A binder for this NlpC/P60 domain-containing protein must match a chemically mixed surface, where aliphatic and aromatic side chains lie among basic residues and loops bearing carboxylates. It has to cover the nonpolar parts while giving the polar groups partners to replace the water they lose. The binder examined here is a 65-residue minibinder with three helices. All structures and effects on binding come from computation, not from measurement.

Target sequence: MKKHVMGLCAALLLVSGFTSVPTISAASLTVKSNVKSKLSNKTTDEATLNNDDSSNTLDGSSNEGTNSDDSVDSVEKVIADGMKYKGTPYEFGSNRSTATTFDCSDFVRWIFKESLDINLPSDSRQQGAYVKDNGTAENDWHNLKRGDLMFFMTYKGSNSANYKAIDKASEKITHVGIYLGNGKILHTYSNDSGGVHEGDFAGTTWEQRFLFGGSVLPVS

Starting binder sequence: SLIDEIVDILFEDYYDPIQEFFRQWFKRNGLPVPPPEKFEFTPELLKEGLENNPSFLEEVLNKFF

Backbone model:
Amino acid sequence: MKKHVMGLCAALLLVSGFTSVPTISAASLTVKSNVKSKLSNKTTDEATLNNDDSSNTLDGSSNEGTNSDDSVDSVEKVIADGMKYKGTPYEFGSNRSTATTFDCSDFVRWIFKESLDINLPSDSRQQGAYVKDNGTAENDWHNLKRGDLMFFMTYKGSNSANYKAIDKASEKITHVGIYLGNGKILHTYSNDSGGVHEGDFAGTTWEQRFLFGGSVLPVS
Amino acid sequence: SLIDEIVDILFEDYYDPIQEFFRQWFKRNGLPVPPPEKFEFTPELLKEGLENNPSFLEEVLNKFF
Repeated sequence: MKKHVMGLCAALLLVSGFTSVPTISAASLTVKSNVKSKLSNKTTDEATLNNDDSSNTLDGSSNEGTNSDDSVDSVEKVIADGMKYKGTPYEFGSNRSTATTFDCSDFVRWIFKESLDINLPSDSRQQGAYVKDNGTAENDWHNLKRGDLMFFMTYKGSNSANYKAIDKASEKITHVGIYLGNGKILHTYSNDSGGVHEGDFAGTTWEQRFLFGGSVLPVS
Repeated sequence: SLIDEIVDILFEDYYDPIQEFFRQWFKRNGLPVPPPEKFEFTPELLKEGLENNPSFLEEVLNKFF
């Protein structure tokens, strides 16, 4: 018989050897204590994603001089600079001081700092608050413009009916990306999807997960 | 159970990161994983993986909690 993964389909088999680890009971007690402790002591980076993507806010601008074309508008500069990072690996809780990996909100923060010297908050939930506070929030993605941020809730399954009864105003933000126009998004959420990449938004489950979007620049 | 609570939190707050974290754990351990557009870790699979692999459960706790 296979080792300890009899009830799993395909993907979990054969790797999960039990080694010298505590019993399920002892592990459960340790887990519960650790969960309570970590929930009460939220911090930066890889452990602080309890409503946040990450909170390390160092400007990791180790590469300062970017040439920009003075005739390019601010939005197109951000997008052009973001396209330079296509293929950058995804890492949840990525080091905000480097561009060697990104998570969703680190990427957004990085390119607005690099392109426009704008300091966005470190995680997606605070970035969502930033957009709501500047008065540009739009609940209908058809009203968004190229360069607007897009904010998303958790995955509730592929069936669109799962999303229709949800009060989206009360849902937590779990992801952020940059609207490219024409139902496309620039973002990162996995390595197998290509790290930082352009993808479809319209017609995908991202459209179902959409909460709101808006512009980084305040409405004047 | 406590693992049920952990799985619920992961799916509610960290869906995309936990999918990637489990994928990378599988890859480190030599398990084939289909592309993300063709495969997702369900709550049942996550629960079973965590129950059968206490060291991996500790990794998840350290990363997300």

Each mutant is made from, and compared with, the best design so far, called the reference. Changes always refer to binder positions.

The first mutant carries D13P, which replaces a helix 1 aspartate that forms salt bridges with target Arg125 and Lys172. It is predicted to bind far more weakly than the reference, here the starting design. No reliable bound arrangement emerges. Proline removes both the negative charge and a backbone amide hydrogen, so lost ion pairs, a distorted helix or both could be responsible.

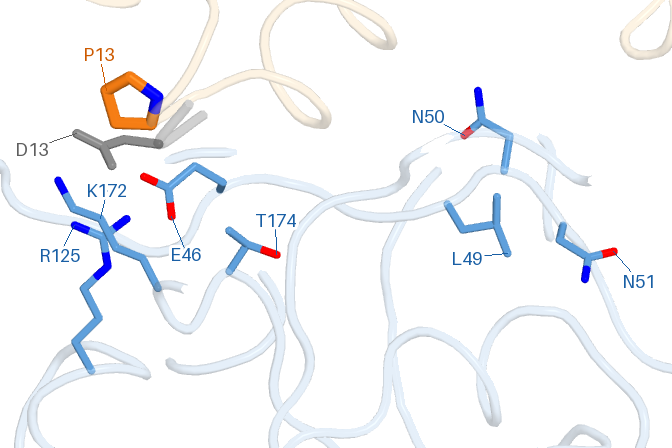
D13P near target Arg125 and Lys172, with the old side chain in gray, the new one in orange and target residues in blue. These views use one predicted model apiece and draw its polar contacts as dashes; only those that persist from model to model count as bonds in the text.

Binder Tyr15, also in helix 1, rests against Tyr155 in a target loop. With Y15L in place, predicted binding falls sharply. The binder can no longer be placed with confidence. Leucine is still hydrophobic, which suggests that this position needs something more specific, probably the broad, flat face of an aromatic ring.

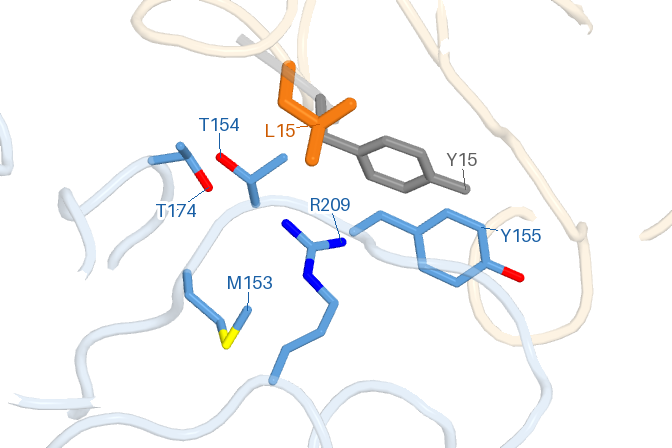
Y15L beside target Thr154, Tyr155 and Arg209.

E5A shortens a helix 1 glutamate that has no stable contact with the target. Introducing it greatly raises the predicted affinity, and this mutant becomes the reference. Ala5 has no stable contact either, but the binder shifts. Its Gln24 gains a hydrogen bond to target Asp192 and its Glu20 moves near that same carboxylate, while its Asn29 and Pro36 leave target Val15 and Asp192, respectively. These contacts do not readily explain so large an effect. Alanine may act indirectly, by favoring the helix or reducing the negative charge of an acidic segment.

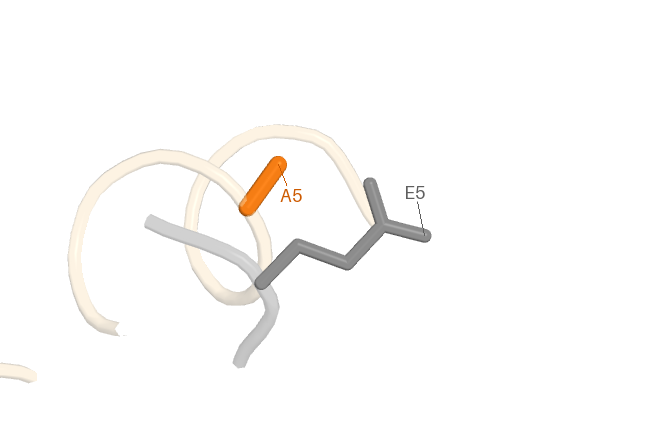
E5A, with no target residue close enough to be drawn.

F65E puts a carboxylate side chain at the binder's C-terminus, where phenylalanine lies against Lys38 and Leu39 of a target helix. With this change, affinity is expected to decrease. The binder adopts a different binding arrangement, in which its Glu65 touches target Leu29. A phenyl ring probably suits the original site better because it can cover both the leucine and the hydrocarbon stem of the lysine.

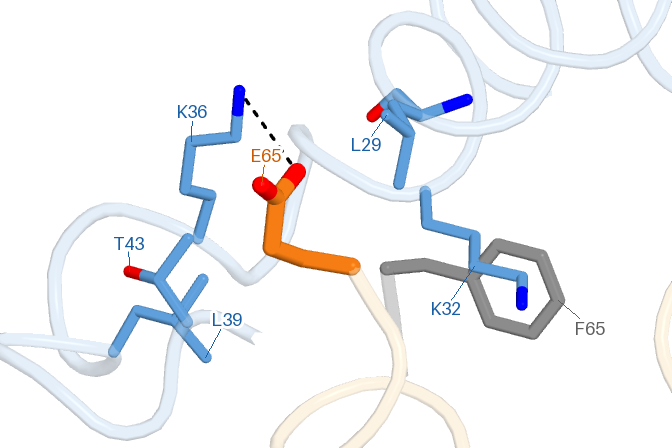
F65E with target Leu29, Lys32 and Leu39, the old binder superimposed on the new arrangement.

Phe41, in a binder loop, only grazes target Tyr155. If F41R is applied, computed binding goes down steeply. The binder shifts, and the arginine finds no lasting partner on the target. So slight a lost contact hardly accounts for the result, and the phenylalanine may instead support the binder's own fold or the shape of this loop.

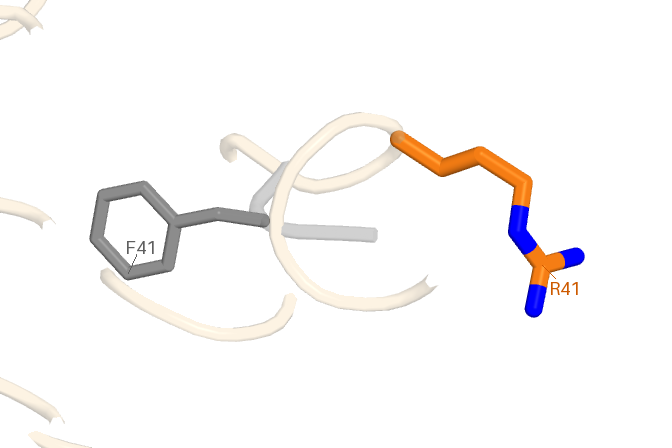
F41R, with the old binder superimposed on the new arrangement and no target residue near enough to show.

E40H alters the neighboring loop residue, a glutamate that hydrogen-bonds to target Tyr155 and lies against it. This mutant is predicted to bind more weakly than the reference. His40 makes no persistent contact. In the shifted complex, binder Ile6 also leaves target Val35, and binder Glu12 approaches the like charge of target Glu171. A flexible carboxylate is plausibly a better partner than imidazole for the tyrosine hydroxyl.

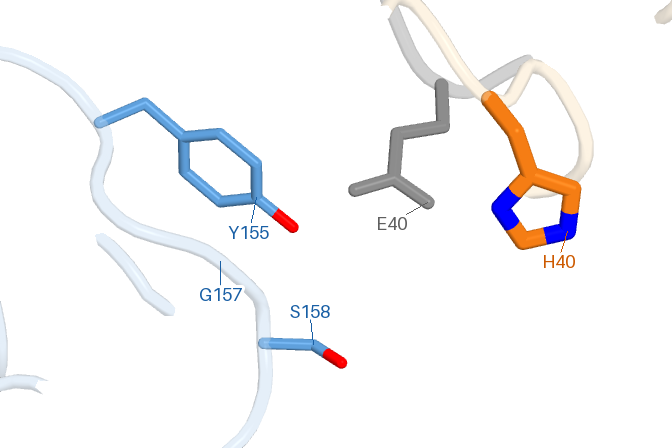
E40H near target Tyr155, Gly157 and Ser158.

Q24F+E48H+F65H changes three parts of the binder. Gln24 in helix 1 hydrogen-bonds to target Asp192, Glu48 in helix 2 brushes target Leu13, and Phe65 covers target Lys38 and Leu39. With all three changes in place, modelled binding falls markedly. His48 keeps its marginal contact, but Phe24 and His65 hold none. Binder Ile6 also loses target Val35, and binder Lys63 loses its hydrogen bond to the backbone of target Phe92. The losses at positions 24 and 65 are plausible causes, although the three effects cannot be separated.

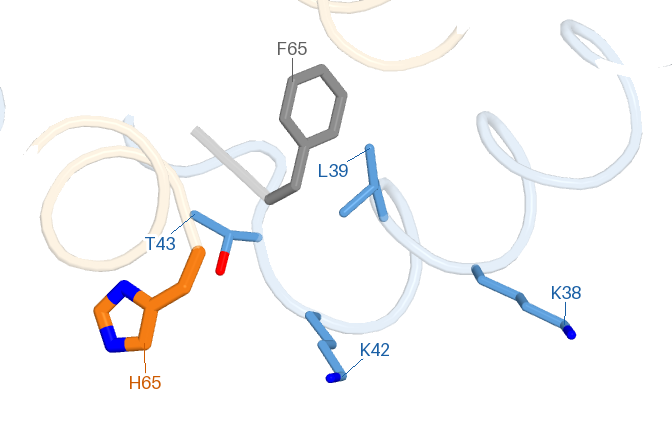
F65H beside target Lys38, Leu39, Lys42 and Thr43.

R23Y replaces a helix 1 arginine that forms a salt bridge with target Asp192. Introducing it lowers the predicted affinity. Tyr23 still touches and hydrogen-bonds to the aspartate, but binder Gln24 no longer bonds to it. Elsewhere, the shift brings binder Glu12 into a salt bridge with target Lys156 and close to target Glu171. A neutral hydrogen bond appears to be an incomplete substitute for the charge pair at position 23.

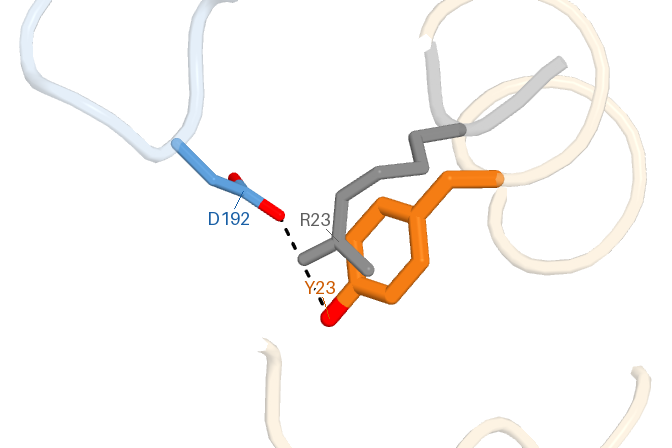
R23Y next to target Asp192.

In the reference, binder Glu12 lies against target Lys172, binder Gln24 bonds to target Asp192, and Leu31 in a binder loop has no regular partner. With E12L+Q24M+L31F, affinity is expected to decrease substantially. Phe31 reaches target Leu13, but Met24 makes no stable contact and Leu12 only skims target Thr154, Lys172 and Thr174. The added nonpolar contact may be too little to offset the removal of two polar side chains from polar surroundings, though no single change can be blamed.

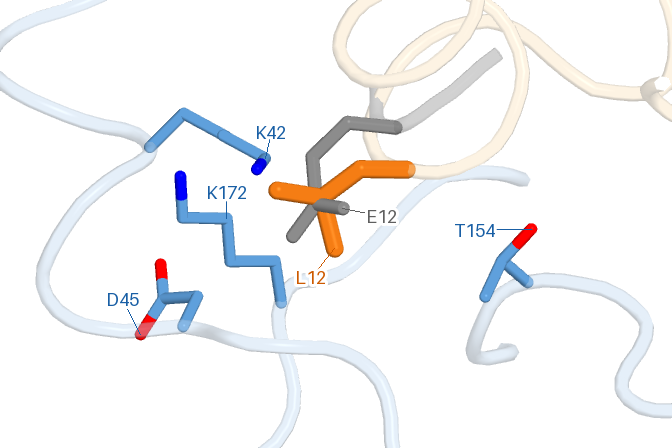
E12L near target Lys42, Asp45, Thr154 and Lys172.

Asn52 in binder helix 2 has no consistent contact with the target. If N52R is applied, predicted binding stays essentially flat, and the change is not carried forward. Arg52 also lacks a partner, although a shift returns binder Pro36 to target Asp192. The position probably tolerates a larger, charged residue because it lies outside the working interface.

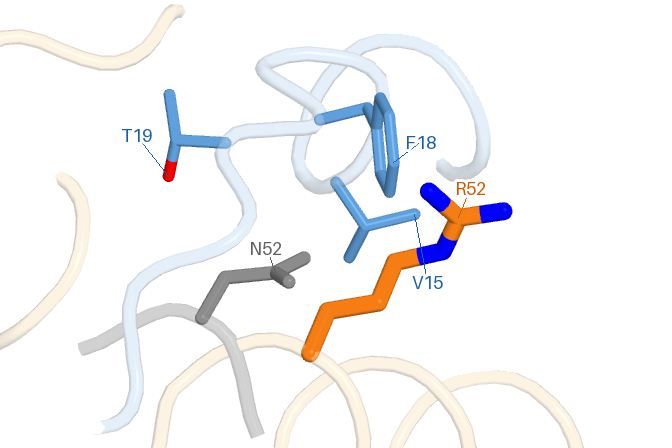
N52R with target Val15, Phe18 and Thr19.

P17E replaces a helix 1 proline that sits against target Phe92. The resulting binder is predicted to bind much more weakly than the reference. No dependable bound structure is obtained. Although glutamate usually suits a helix better, the proline ring probably offers the phenylalanine a compact nonpolar surface, and it may also set a local bend that fits the site.

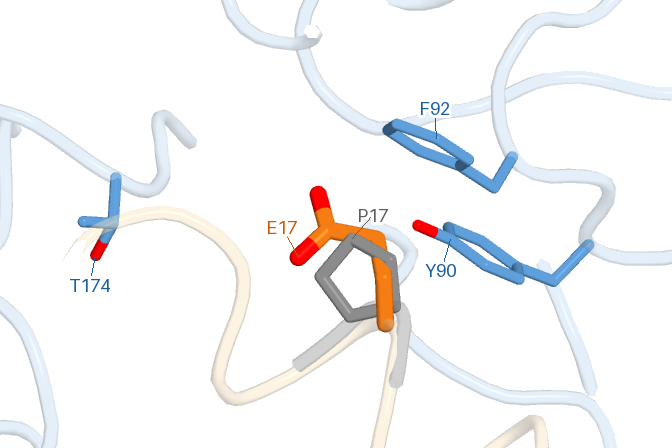
P17E with target Tyr90, Phe92 and Thr174, the mutant superimposed on the earlier design's arrangement.

Binder Tyr14, one helical turn away, also contacts target Phe92. With Y14S in place, computed binding drops a long way. The binder shifts, and serine scarcely reaches the ring. The likely cause is the loss of aromatic surface, which a small hydroxyl side chain cannot supply.

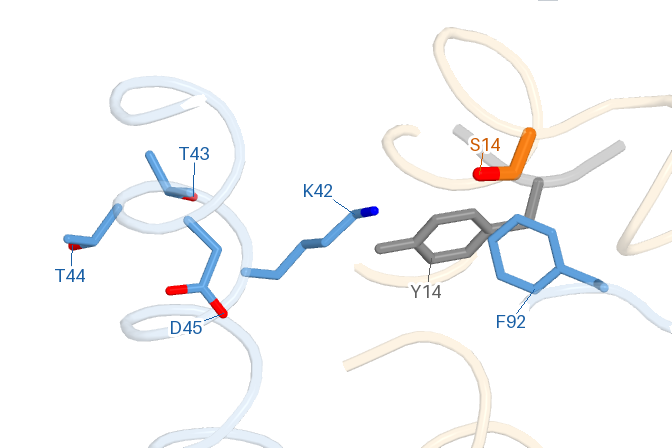
Y14S near target Lys42, Asp45 and Phe92.

Y15I+F22S+E40I replaces two binder partners of target Tyr155, namely Tyr15 and Glu40, along with Phe22, a helix 1 residue without a stable target contact. Introducing these changes greatly lowers the predicted affinity. The modelled complex is too uncertain for contacts to be assigned. The result agrees with those for Y15L and E40H, but it does not isolate either position, and F22S could also weaken the binder's core.

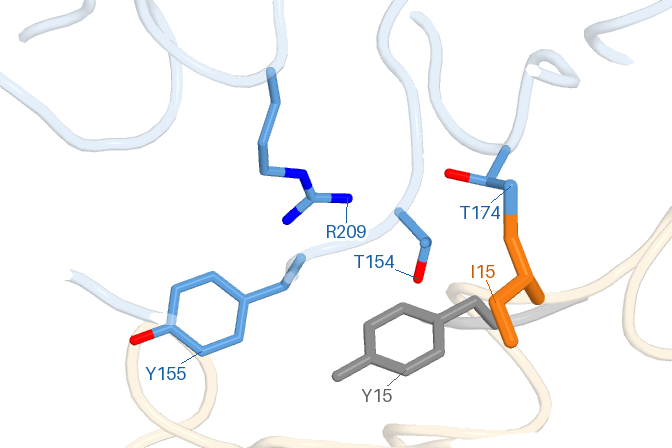
Y15I beside target Thr154, Tyr155, Thr174 and Arg209.

R23I puts a branched hydrocarbon in place of the arginine that pairs with target Asp192. In this case, affinity is expected to decrease sharply. The binder moves, leaving Ile23 in only glancing contact with the aspartate. Together with R23Y, this suggests an order of preference at position 23: a positive charge, then a neutral hydrogen-bond donor, then a nonpolar group.

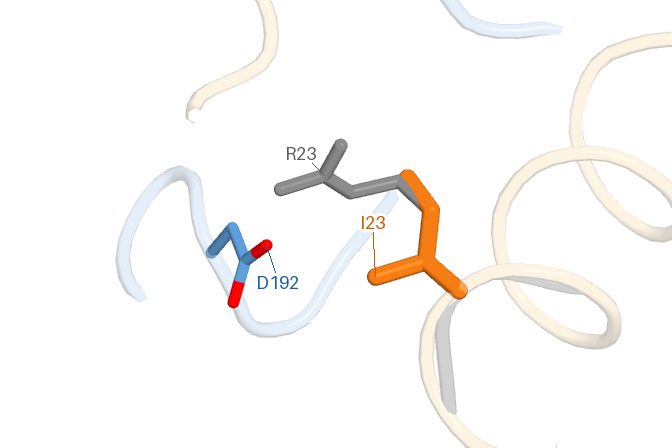
R23I with target Asp192, the old binder superimposed on the new arrangement.

L2E+E20D+L45S combines two changes in helix 1 with one in helix 2. Binder Leu2 touches target Lys32 and Val35, whereas binder Leu45 has no lasting contact. Binder Glu20 lies against target Tyr90, Ser190 and Asn191, hydrogen-bonds to the last of these, and sits near the like charge of target Asp192. When the three changes are applied, predicted binding goes up, and this mutant, which retains E5A, becomes the reference.

Glu2 now lies along target Val35, Lys36 and Leu39 and forms a salt bridge with the lysine. The shorter Asp20 keeps the hydrogen bonds to target Asn191 without crowding target Asp192. As the binder shifts, its Asp16 meets target Tyr189, and its Glu12 pairs with target Lys156 while nearing target Glu171. Better charge matching is a reasonable explanation, but the gain belongs to the three changes as a set.

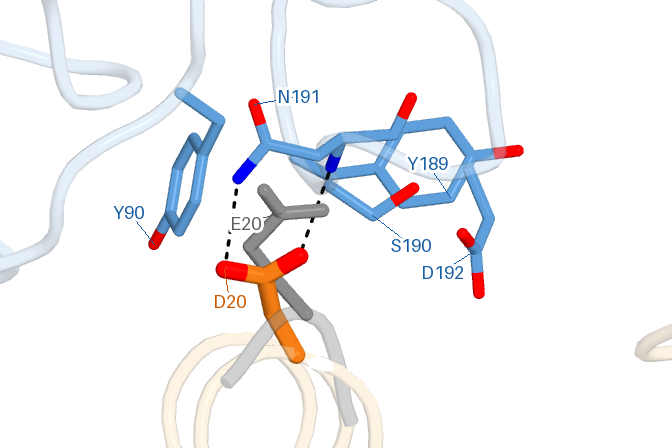
E20D among target Tyr90, Tyr189, Ser190, Asn191 and Asp192.

E48S+N52S+N62D affects helices 2 and 3. Binder Glu48 lightly touches target Phe18 and Thr19, binder Asn52 grazes target Phe18 and Pro22, and binder Asn62 hydrogen-bonds to target Lys38. This mutant is predicted to bind about as strongly as the reference, which is retained. Neither serine holds a contact, and Asp62 only brushes target Asn34, forming no salt bridge with the lysine. The original contacts seem to contribute little, unless opposing effects cancel.

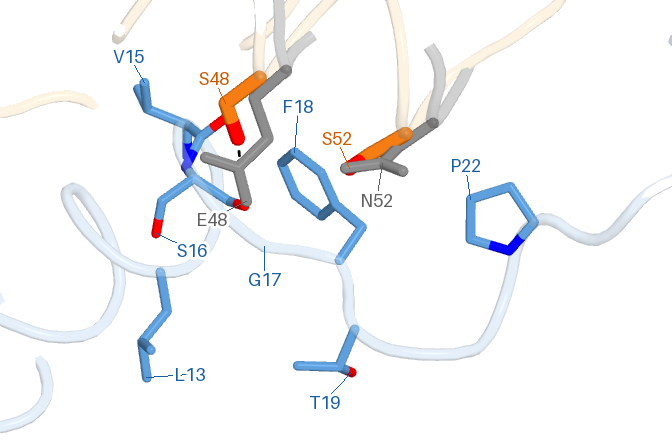
E48S+N52S near target Leu13, Phe18, Thr19 and Pro22.

Phe11 in binder helix 1 hydrogen-bonds through its backbone to target Thr154. With F11M in place, modelled binding stays about level, and the change is not kept. Met11 preserves the bond, and a shift brings binder Phe22, Phe26 and Leu31 against target Leu8, Leu12 and Val15, respectively, without evident benefit. The exchange is probably tolerated because the bond uses the main chain and methionine remains large and nonpolar.

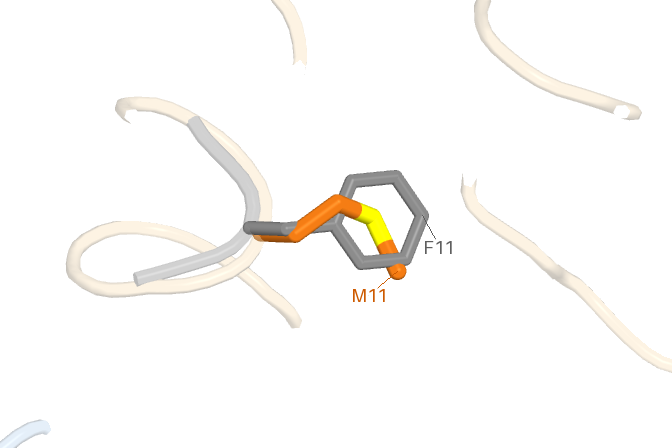
F11M, with no target residue within drawing range.

The best design overall is L2E+E5A+E20D+L45S. It is predicted to bind far more strongly than the starting design, and its interface is modelled with confidence.

Final binder sequence: SEIDAIVDILFEDYYDPIQDFFRQWFKRNGLPVPPPEKFEFTPESLKEGLENNPSFLEEVLNKFF

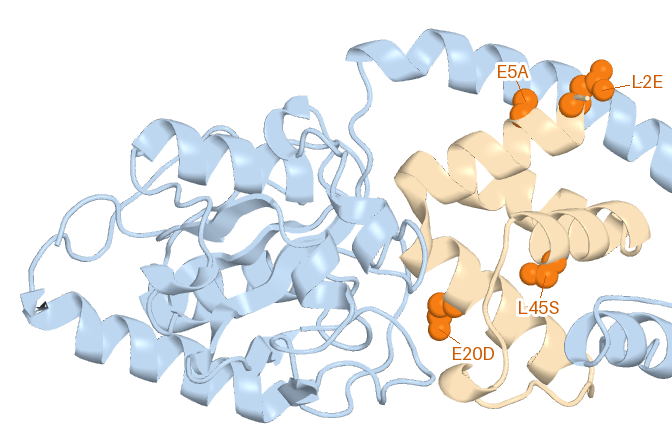
The whole final complex, with the target in pale blue, the binder in pale orange and the side chains that differ from the start as orange spheres.

The predictions favor a binder whose first helix carries most of the interface, with rings facing the target's aromatic loop residues. Binder Tyr14 and Pro17 cover target Phe92, and binder Tyr15 meets target Tyr155, supported by a hydrogen bond from binder Glu40. Complementary charges flank these contacts: binder Asp13 pairs with target Arg125 and Lys172, and binder Arg23 pairs with target Asp192, alongside a hydrogen-bond donor at position 24. At the binder's C-terminus, phenylalanine is preferred against the target helix that bears Lys38.

Alanine is strongly favored over glutamate at binder position 5, and it touches target Leu39 in the final complex. Binder Glu2, Asp20 and Ser45 are favored as a group, with the two acids engaging target Lys36 and Asn191, respectively. Binder positions 11 and 52 tolerate the changes tried, as do positions 48 and 62 when given serine and aspartate together with N52S. The predictions argue against proline at position 13, non-aromatic replacements at 14 and 15, glutamate at 17 or 65, histidine at 40 and loss of the positive charge at 23. They also favor keeping binder Phe41, which indicates that a residue with little target contact is not necessarily free to change.